Designing a nanobody against Cmr5

The target is the CRISPR type III-B/RAMP module-associated protein Cmr5, from Anaerolineaceae.

Target sequence: MAETVTEQRSLEQKRASHAYNSILEAKQSNVKELKSVARDAPASIQSNGLGQTLAFWKSKDKNKEKEKRYWVIYNHLSSWLKDQRVFEGSDLLVWIATTASSLHYRQATAEALAYLNWYKRFAEAELPDSTKE

Starting nanobody, numbered sequentially along the chain: QVQLQESGGGLVQAGGSLRLSCAASGSISDITGMGWYRQAPGKQREFVAISLGDLIIYAGSVKGRFTISRDNAKNTVYLQMNSLEPEDTAVYYCNVLWQGRDYWGQGTQVTVSA

The two are predicted to dock like this:
Amino acid sequence: MAETVTEQRSLEQKRASHAYNSILEAKQSNVKELKSVARDAPASIQSNGLGQTLAFWKSKDKNKEKEKRYWVIYNHLSSWLKDQRVFEGSDLLVWIATTASSLHYRQATAEALAYLNWYKRFAEAELPDSTKE
Amino acid sequence: QVQLQESGGGLVQAGGSLRLSCAASGSISDITGMGWYRQAPGKQREFVAISLGDLIIYAGSVKGRFTISRDNAKNTVYLQMNSLEPEDTAVYYCNVLWQGRDYWGQGTQVTVSA
């Protein structure tokens, strides 16, 4: 009783923790060239929007070695947003296309950017560099 | 508005130890996070350790060797670096996350010789 003053983590702590664990999972699974996607993800959302970025990631063939990296980051972001109850249902992109209001879409975009800034930082520290330019 | 003062860098032999410190000053309260990054020549700045309240995260390359701690009353973060290796040679930067913004120190050189 007296030992526990507060056990809740802040939203920033939760973002960082989820992103870090996601990057470690990808490192352990040797997901090829994820670092480059992680590095570019915040800028892609800022330039093209969340929906267009997610659609591009899901257009890739998850069975091709280098293209699975896009499905990996998609799943990590989707897991985070679902944990935060930003969207409901089975699939983030479907929710954006069929259900999200303008307000909820903007909120999802802001949260995705905040999360992916941590994701990018940990990717820079933990993942190998691209093998080819 | 946020001022960061780093100290504790230097030259040590492999296997040695250094303790870095960084004090944040200015009109600040409720700092969200304090941490350390490093940049070796020819490389991008990389995460080393961060304290976000009670959450502490280390880069895998330093886990078990480096220990981060904070003195919240003094807005100061420390990095105890043990079992140093030549690969730890870099400029070490203090990082403060406050009100959604990152603030960076000037950096302190750590050089680990064989």
């Amino acid at each position: 009783m007296a030992e526990t003053v507060t056990e809740q983590r802040s939203l920033e702590q939760k973002r960082a923790s989820h992103a870090y664990n996601s990057i470690l999972e990808a490192k352990q699974s040797n997901v090829k060239e994820l670092k480059s996607v992680a590095r570019d993800a915040p800028a892609s959302i800022q330039s093209n929007g969340l929906g267009q970025t997610l659609a591009f990631w899901k257009s890739k063939d998850k069975n091709k070695e280098k293209e699975k990296r896009y499905w990996v980051i998609y799943n990590h972001l989707s897991s985070w947003l679902k944990d935060q109850r930003v969207f409901e249902g089975s699939d983030l992109l479907v929710w954006i296309a069929t259900t999200a209001s303008s307000l909820h879409y903007r909120q999802a975009t802001a949260e995705a950017l905040a999360y992916l800034n941590w994701y990018k930082r940990f990717a820079e520290a933990e993942l190998p560099d691209s093998t080819k330019e | 508005q946020v001022q960061l003062q780093e100290s504790g860098g230097g030259l040590v032999q492999a296997g040695g130890s250094l303790r870095l410190s960084c004090a944040a000053s200015g009109s600040i309260s409720d700092i969200t996070g304090m941490g350390w990054y490093r940049q070796a020549p020819g490389k991008q700045r990389e995460f080393v350790a961060i304290s976000l309240g009670d959450l502490i995260i280390y880069a895998g390359s330093v886990k078990g060797r480096f220990t981060i701690s904070r003195d919240n009353a003094k807005n100061t973060v420390y990095l105890q670096m043990n079992s140093l290796e030549p690969e730890d040679t870099a400029v070490y930067y203090c990082n403060v996350l406050w009100q959604g913004r990152d603030y960076w120190g000037q950096g302190t050189q750590v050089t680990v010789s064989a």

Every structure and every shift in binding described here is computed, not measured.

Is predicted binding lost with Thr32→Ile and Leu97→Glu in the nanobody? Yes, it declines. The first replacement makes the CDR1 loop more hydrophobic, and the second puts a negative charge in CDR3. Neither this candidate nor the starting design can be placed reliably on the target, so no contacts explain the decline.

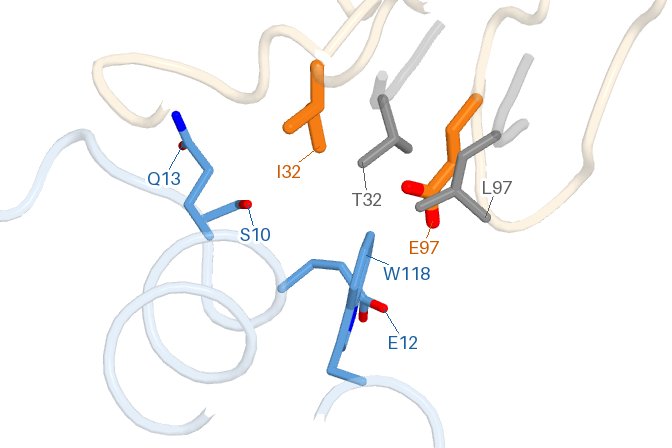
Thr32→Ile and Leu97→Glu, with old side chains in gray, new ones in orange, and target Ser10, Glu12, Gln13 and Trp118 in blue. Dashes in these pictures mark polar contacts in a single prediction; the text goes by what most predictions agree on, which may be fewer bonds.

Is the Leu52→Ile candidate expected to keep, gain or lose binding? It is likely to lose some. This CDR2 replacement keeps the side chain's size but moves its branch closer to the backbone. How the nanobody docks is uncertain with either residue, and the starting design stays.

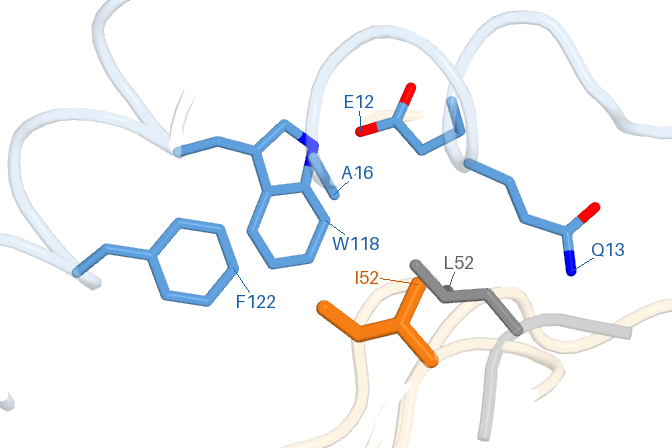
Leu52→Ile, with target Glu12, Gln13, Ala16, Trp118 and Phe122.

With Thr32→Val, would the modelled binder hold the target more firmly? No, less firmly. Valine has nearly the shape of threonine, with a methyl in place of the hydroxyl. That hydroxyl may be useful in CDR1, but there is no trustworthy complex in which to check.

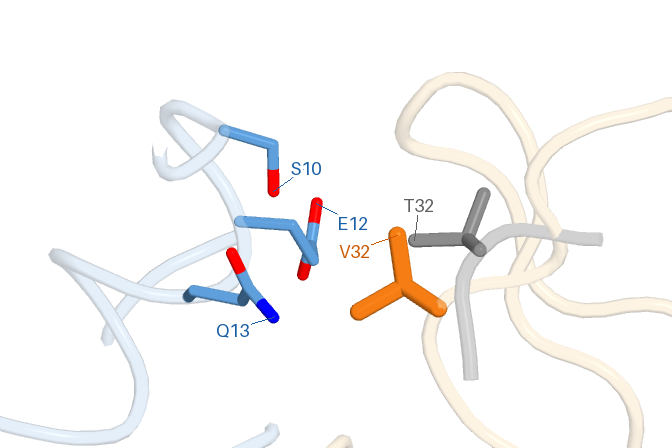
Thr32→Val, with target Ser10, Glu12 and Gln13.

Should Leu97→Glu alone go into affinity maturation? No, it seems to undermine predicted binding. The docking remains unresolved, though the result suggests that this CDR3 position suits a hydrophobic side chain better than an acid.

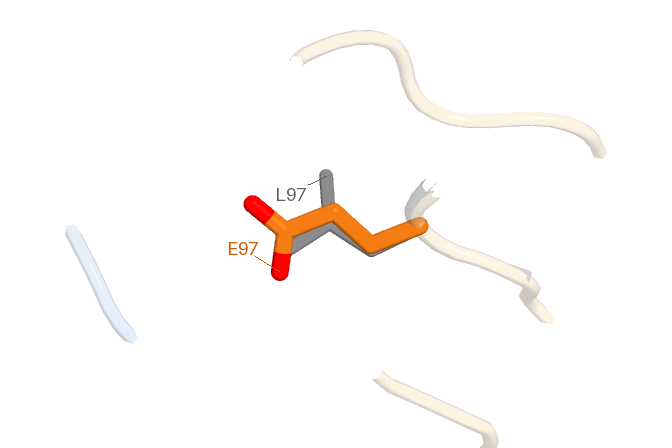
Leu97→Glu, with the old binder laid onto the new pose and no target residue near enough to draw.

Is computed binding lost with Thr32→Arg, Ile57→Tyr and Ala59→Gly? Yes, it falls. CDR1 gains a long, positive side chain, while CDR2 gains an aromatic ring and a more flexible backbone. With the replacements made together and no dependable contacts, the cause cannot be singled out.

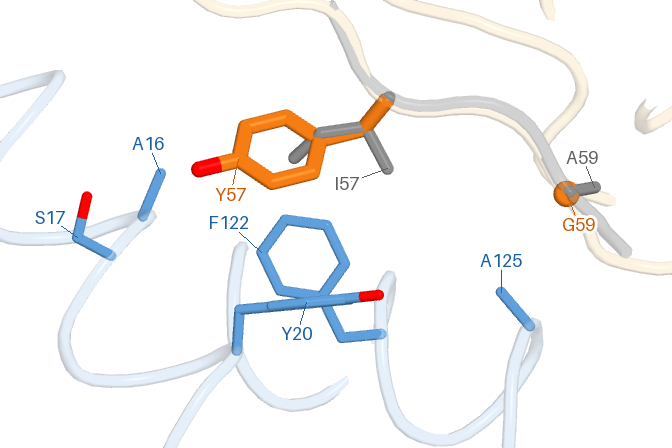
Ile57→Tyr and Ala59→Gly, with the old binder laid onto the new pose beside target Ala16, Ser17, Tyr20, Phe122 and Ala125.

What is expected of Gly53→Thr with Asp54→Val: binding kept, gained or lost? Probably lost, relative to the starting design. Adjacent residues that branch near the backbone could restrict how CDR2 turns, but that is an inference from chemistry, since neither version settles convincingly on the target.

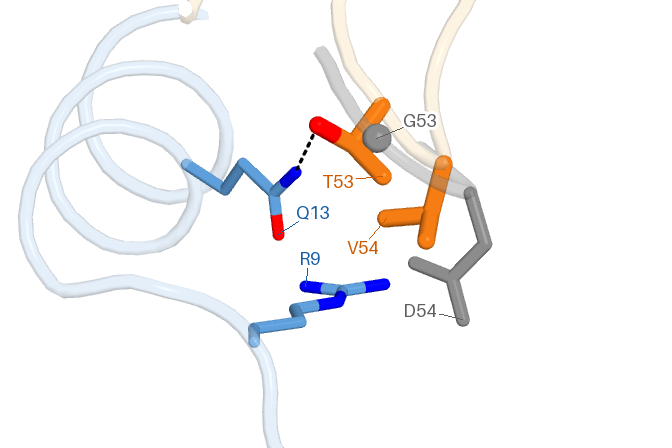
Gly53→Thr and Asp54→Val, with target Arg9 and Gln13.

Would Ile57→Ser and Tyr58→Phe give the binder a firmer hold? No, the predicted hold is weaker. In CDR2, one hydrophobic side chain becomes small and polar, and its neighbor loses a hydroxyl. The interface is too uncertain to say which matters, and the starting sequence remains the best design so far.

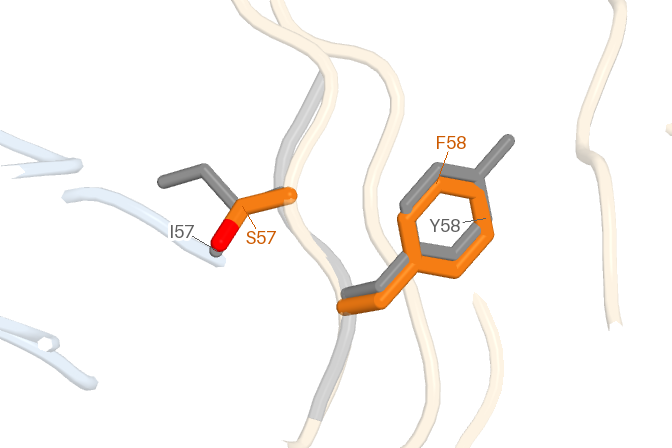
Ile57→Ser and Tyr58→Phe, with the old binder laid onto the new pose and no target residue near enough to draw.

Should Met34→Val be carried forward? Yes, it boosts predicted binding greatly, and this candidate becomes the best design so far. The nanobody now takes a credible position on the target, yet Val34, in CDR1, makes no lasting contact there, so direct contact does not explain the gain. This position usually points into a nanobody's core, and a shorter side chain may change how the neighboring loops sit.

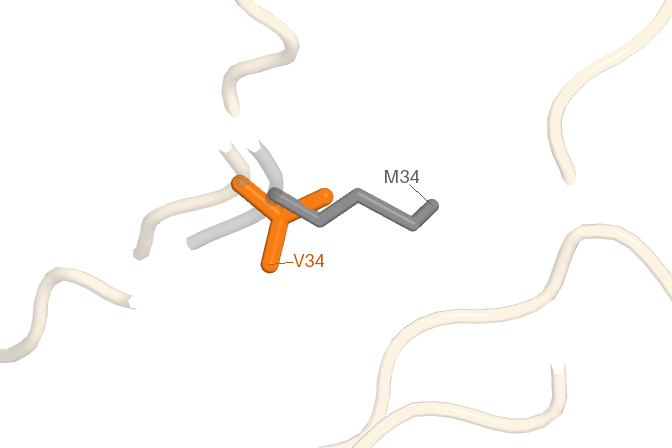
Met34→Val, with no target residue near enough to draw.

Is binding lost when Gly53→Gln is added? Yes, it is predicted to fall sharply. In the best design so far, Gly53 of CDR2 just brushes the target's Arg9 and Gln13. With glutamine, the binder no longer docks reliably. There may be little room for a side chain here, or the loop may need a bend that glycine makes easily.

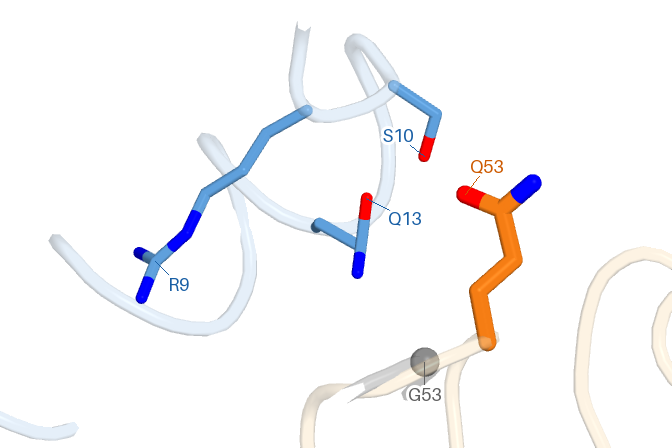
Gly53→Gln, with target Arg9, Ser10 and Gln13.

Is a candidate with Asp30→Gly and Asp54→Gly expected to keep, gain or lose binding? It is likely to lose a great deal. Beforehand, the binder's Asp30 rests against target Val5, and its Asp54 grazes target Gln13. Afterward, no dependable arrangement emerges. The glycines remove negative charges and may loosen both CDR1 and CDR2, but their effects cannot be separated.

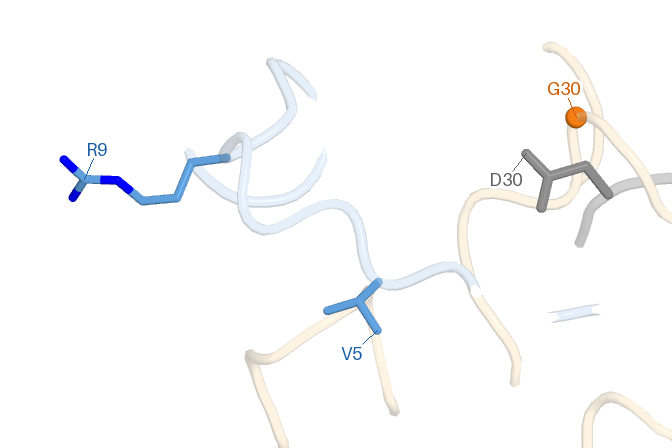
Asp30→Gly, with target Val5 and Arg9.

With Leu52→Ile and Tyr58→Ile, would the modelled binder hold on more firmly? Yes, far more firmly, and both CDR2 replacements join Val34 in the best design so far. Leu52 lies against target Gln13 and Trp118, with a backbone hydrogen bond to Gln13. Ile52 gives up that bond but extends its packing to target Glu12. Tyr58 has a backbone hydrogen bond to target Tyr20, whereas Ile58 only skims target Tyr20 and Glu126.

Elsewhere, the binder's Ile31 and Asp54 gain backbone hydrogen bonds to target Arg9 and Gln13, respectively, and its Thr32 settles against that same arginine. The benefit may therefore come from reseating the loops. Leu52→Ile alone does worse in the starting design, so either it depends on the accompanying changes or Ile58 supplies the gain.

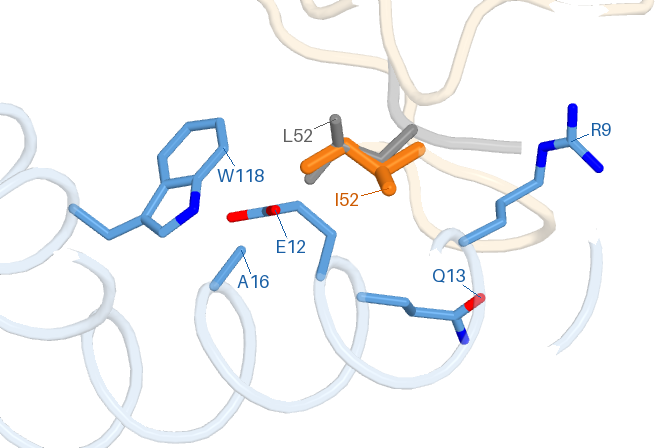
Leu52→Ile, with target Arg9, Glu12, Gln13, Ala16 and Trp118.

Does Gly53→Leu belong in the maturing design? No, it seems to undermine predicted binding severely. Glycine's light contact with target Arg9 and Gln13 gives way to a complex too uncertain to read. Polar glutamine and hydrophobic leucine both fare badly here, which points to size or backbone shape more than polarity.

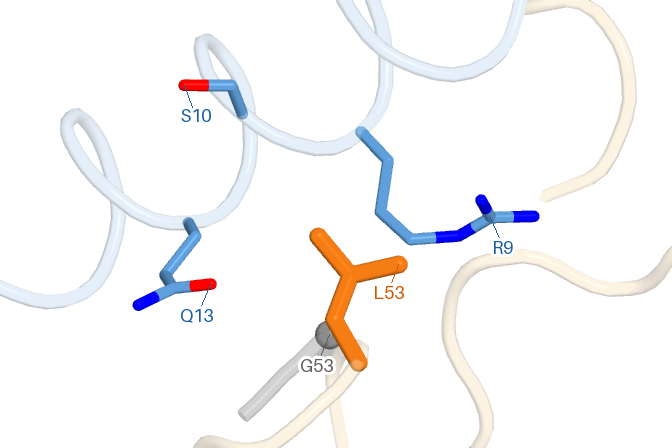
Gly53→Leu, overlaid on the earlier design's pose with target Arg9, Ser10 and Gln13.

Is predicted binding lost with Ile31→Phe, Ala59→Gln and Gln99→Glu? No, it is gained, and all three enter the best design so far. In CDR1, Phe31 keeps isoleucine's backbone hydrogen bond to target Arg9. In CDR2, Ala59 only grazes target Glu126, while the longer Gln59 packs against target Ala125. Nearby, the binder's Ile57 gains contact with target Ala16. Position 99, in CDR3, has no persistent contact before or after. Closer CDR2 packing is a plausible explanation, though no replacement is tested alone.

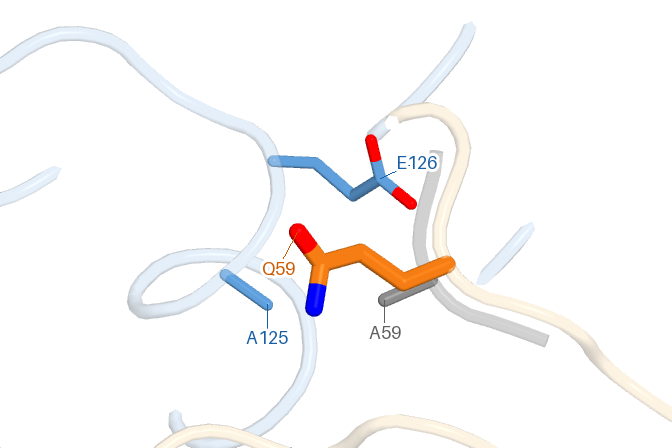
Ala59→Gln, with target Ala125 and Glu126.

Should we expect Asp30→Leu, Thr32→Asp and Ile52→Lys to keep, gain or lose binding? A large loss is predicted, and the candidate has no reliable placement. In the best design so far, Asp30 lightly touches target Val5 and Arg9, Thr32 sits against target Arg9 and Glu12, and Ile52 nestles among target Glu12, Gln13 and Trp118. An aspartate at 32 might repel the target's glutamate, and a lysine at 52 might bury a charge beside its tryptophan. Any of the three could contribute.

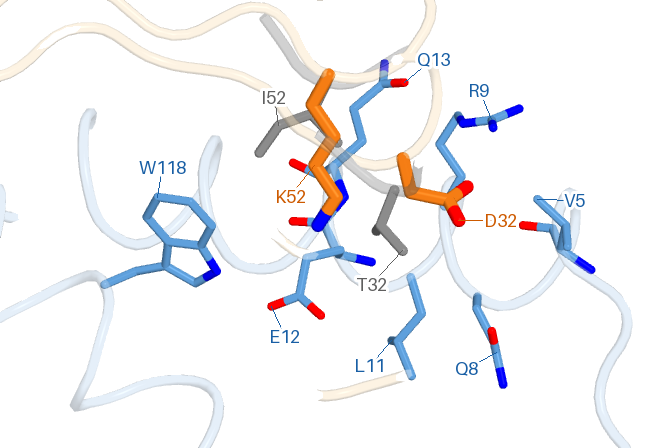
Thr32→Asp and Ile52→Lys, overlaid on the earlier design's pose with target residues including Arg9, Glu12, Gln13 and Trp118.

Would Ile31's successor do more for the grip as Phe31→Tyr, together with Gly53→Glu and Leu97→Asn? No, the modelled binder holds far less firmly. Tyr31 lacks the backbone hydrogen bond that Phe31 makes to target Arg9, and Asn97 loses leucine's packing against target Glu12. Glu53 presses on target Gln13, which glycine only brushes, and the binder's Ile52 and Asp54 gain hydrogen bonds to that glutamine.

However, the binder's Ser29 loses its backbone hydrogen bond to target Arg9, Thr32 loses its packing on that arginine, and Leu55 comes away from target Ala16. Extra bonds at one spot apparently cannot repay these wider losses, although no single replacement can be blamed.

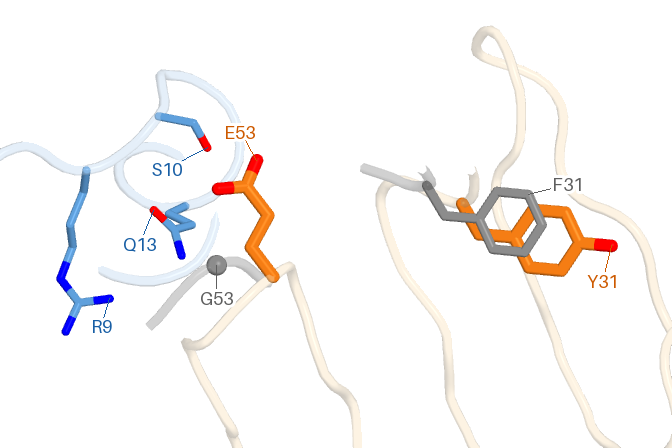
Phe31→Tyr and Gly53→Glu, with target Arg9, Ser10 and Gln13.

The best design overall carries Ile31→Phe, Met34→Val, Leu52→Ile, Tyr58→Ile, Ala59→Gln and Gln99→Glu. It is predicted to bind far better than the starting nanobody, with a confidently modelled interface.

Final sequence: QVQLQESGGGLVQAGGSLRLSCAASGSISDFTGVGWYRQAPGKQREFVAISIGDLIIIQGSVKGRFTISRDNAKNTVYLQMNSLEPEDTAVYYCNVLWEGRDYWGQGTQVTVSA

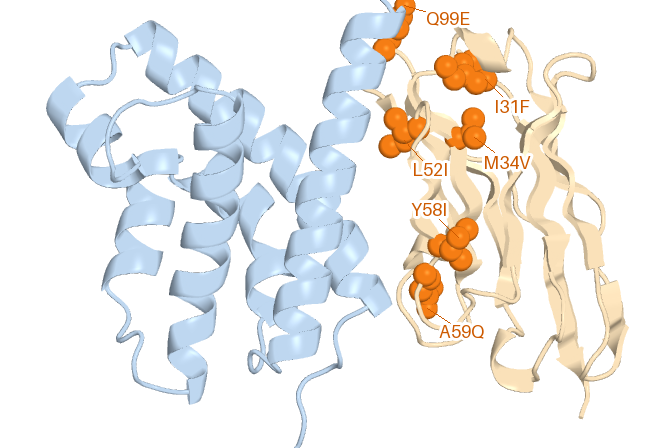
The whole final complex, with the target in pale blue, the binder in pale orange, and side chains that differ from the start as orange spheres.

The predictions favor a binder that covers this helical face of Cmr5 with hydrophobic side chains from CDR2 and the framework. The binder's Phe47, Ile50, Ile52 and Ile57 together cover the target's aromatic Tyr20, Trp118 and Phe122. Its Leu55 lies against target Gln13, Ala16 and Ser17, its Leu97 against target Glu12, and its Glu46 and Gln59 against target Ala125.

Polar contacts complete the modelled interface. Target Arg121 takes a hydrogen bond from the binder's Tyr37 and a salt bridge from its Asp102. Backbone hydrogen bonds link binder Ser29 and Phe31 to target Arg9, and binder Asp54, Ile58 and Gly60 to target Gln13, Tyr20 and Glu126, respectively, so loop shape probably matters alongside side-chain chemistry. Several of these binder positions are never varied, and their importance is inferred from the structure alone.

Within the binder, the predictions favor valine at 34, glycine at 53, threonine at 32, and hydrophobic side chains at 52, 57 and 97. They argue against bulk at 53, paired glycines at 30 and 54, and combinations that put charged or small polar residues at the hydrophobic packing positions or pull CDR1 away from the target's Arg9.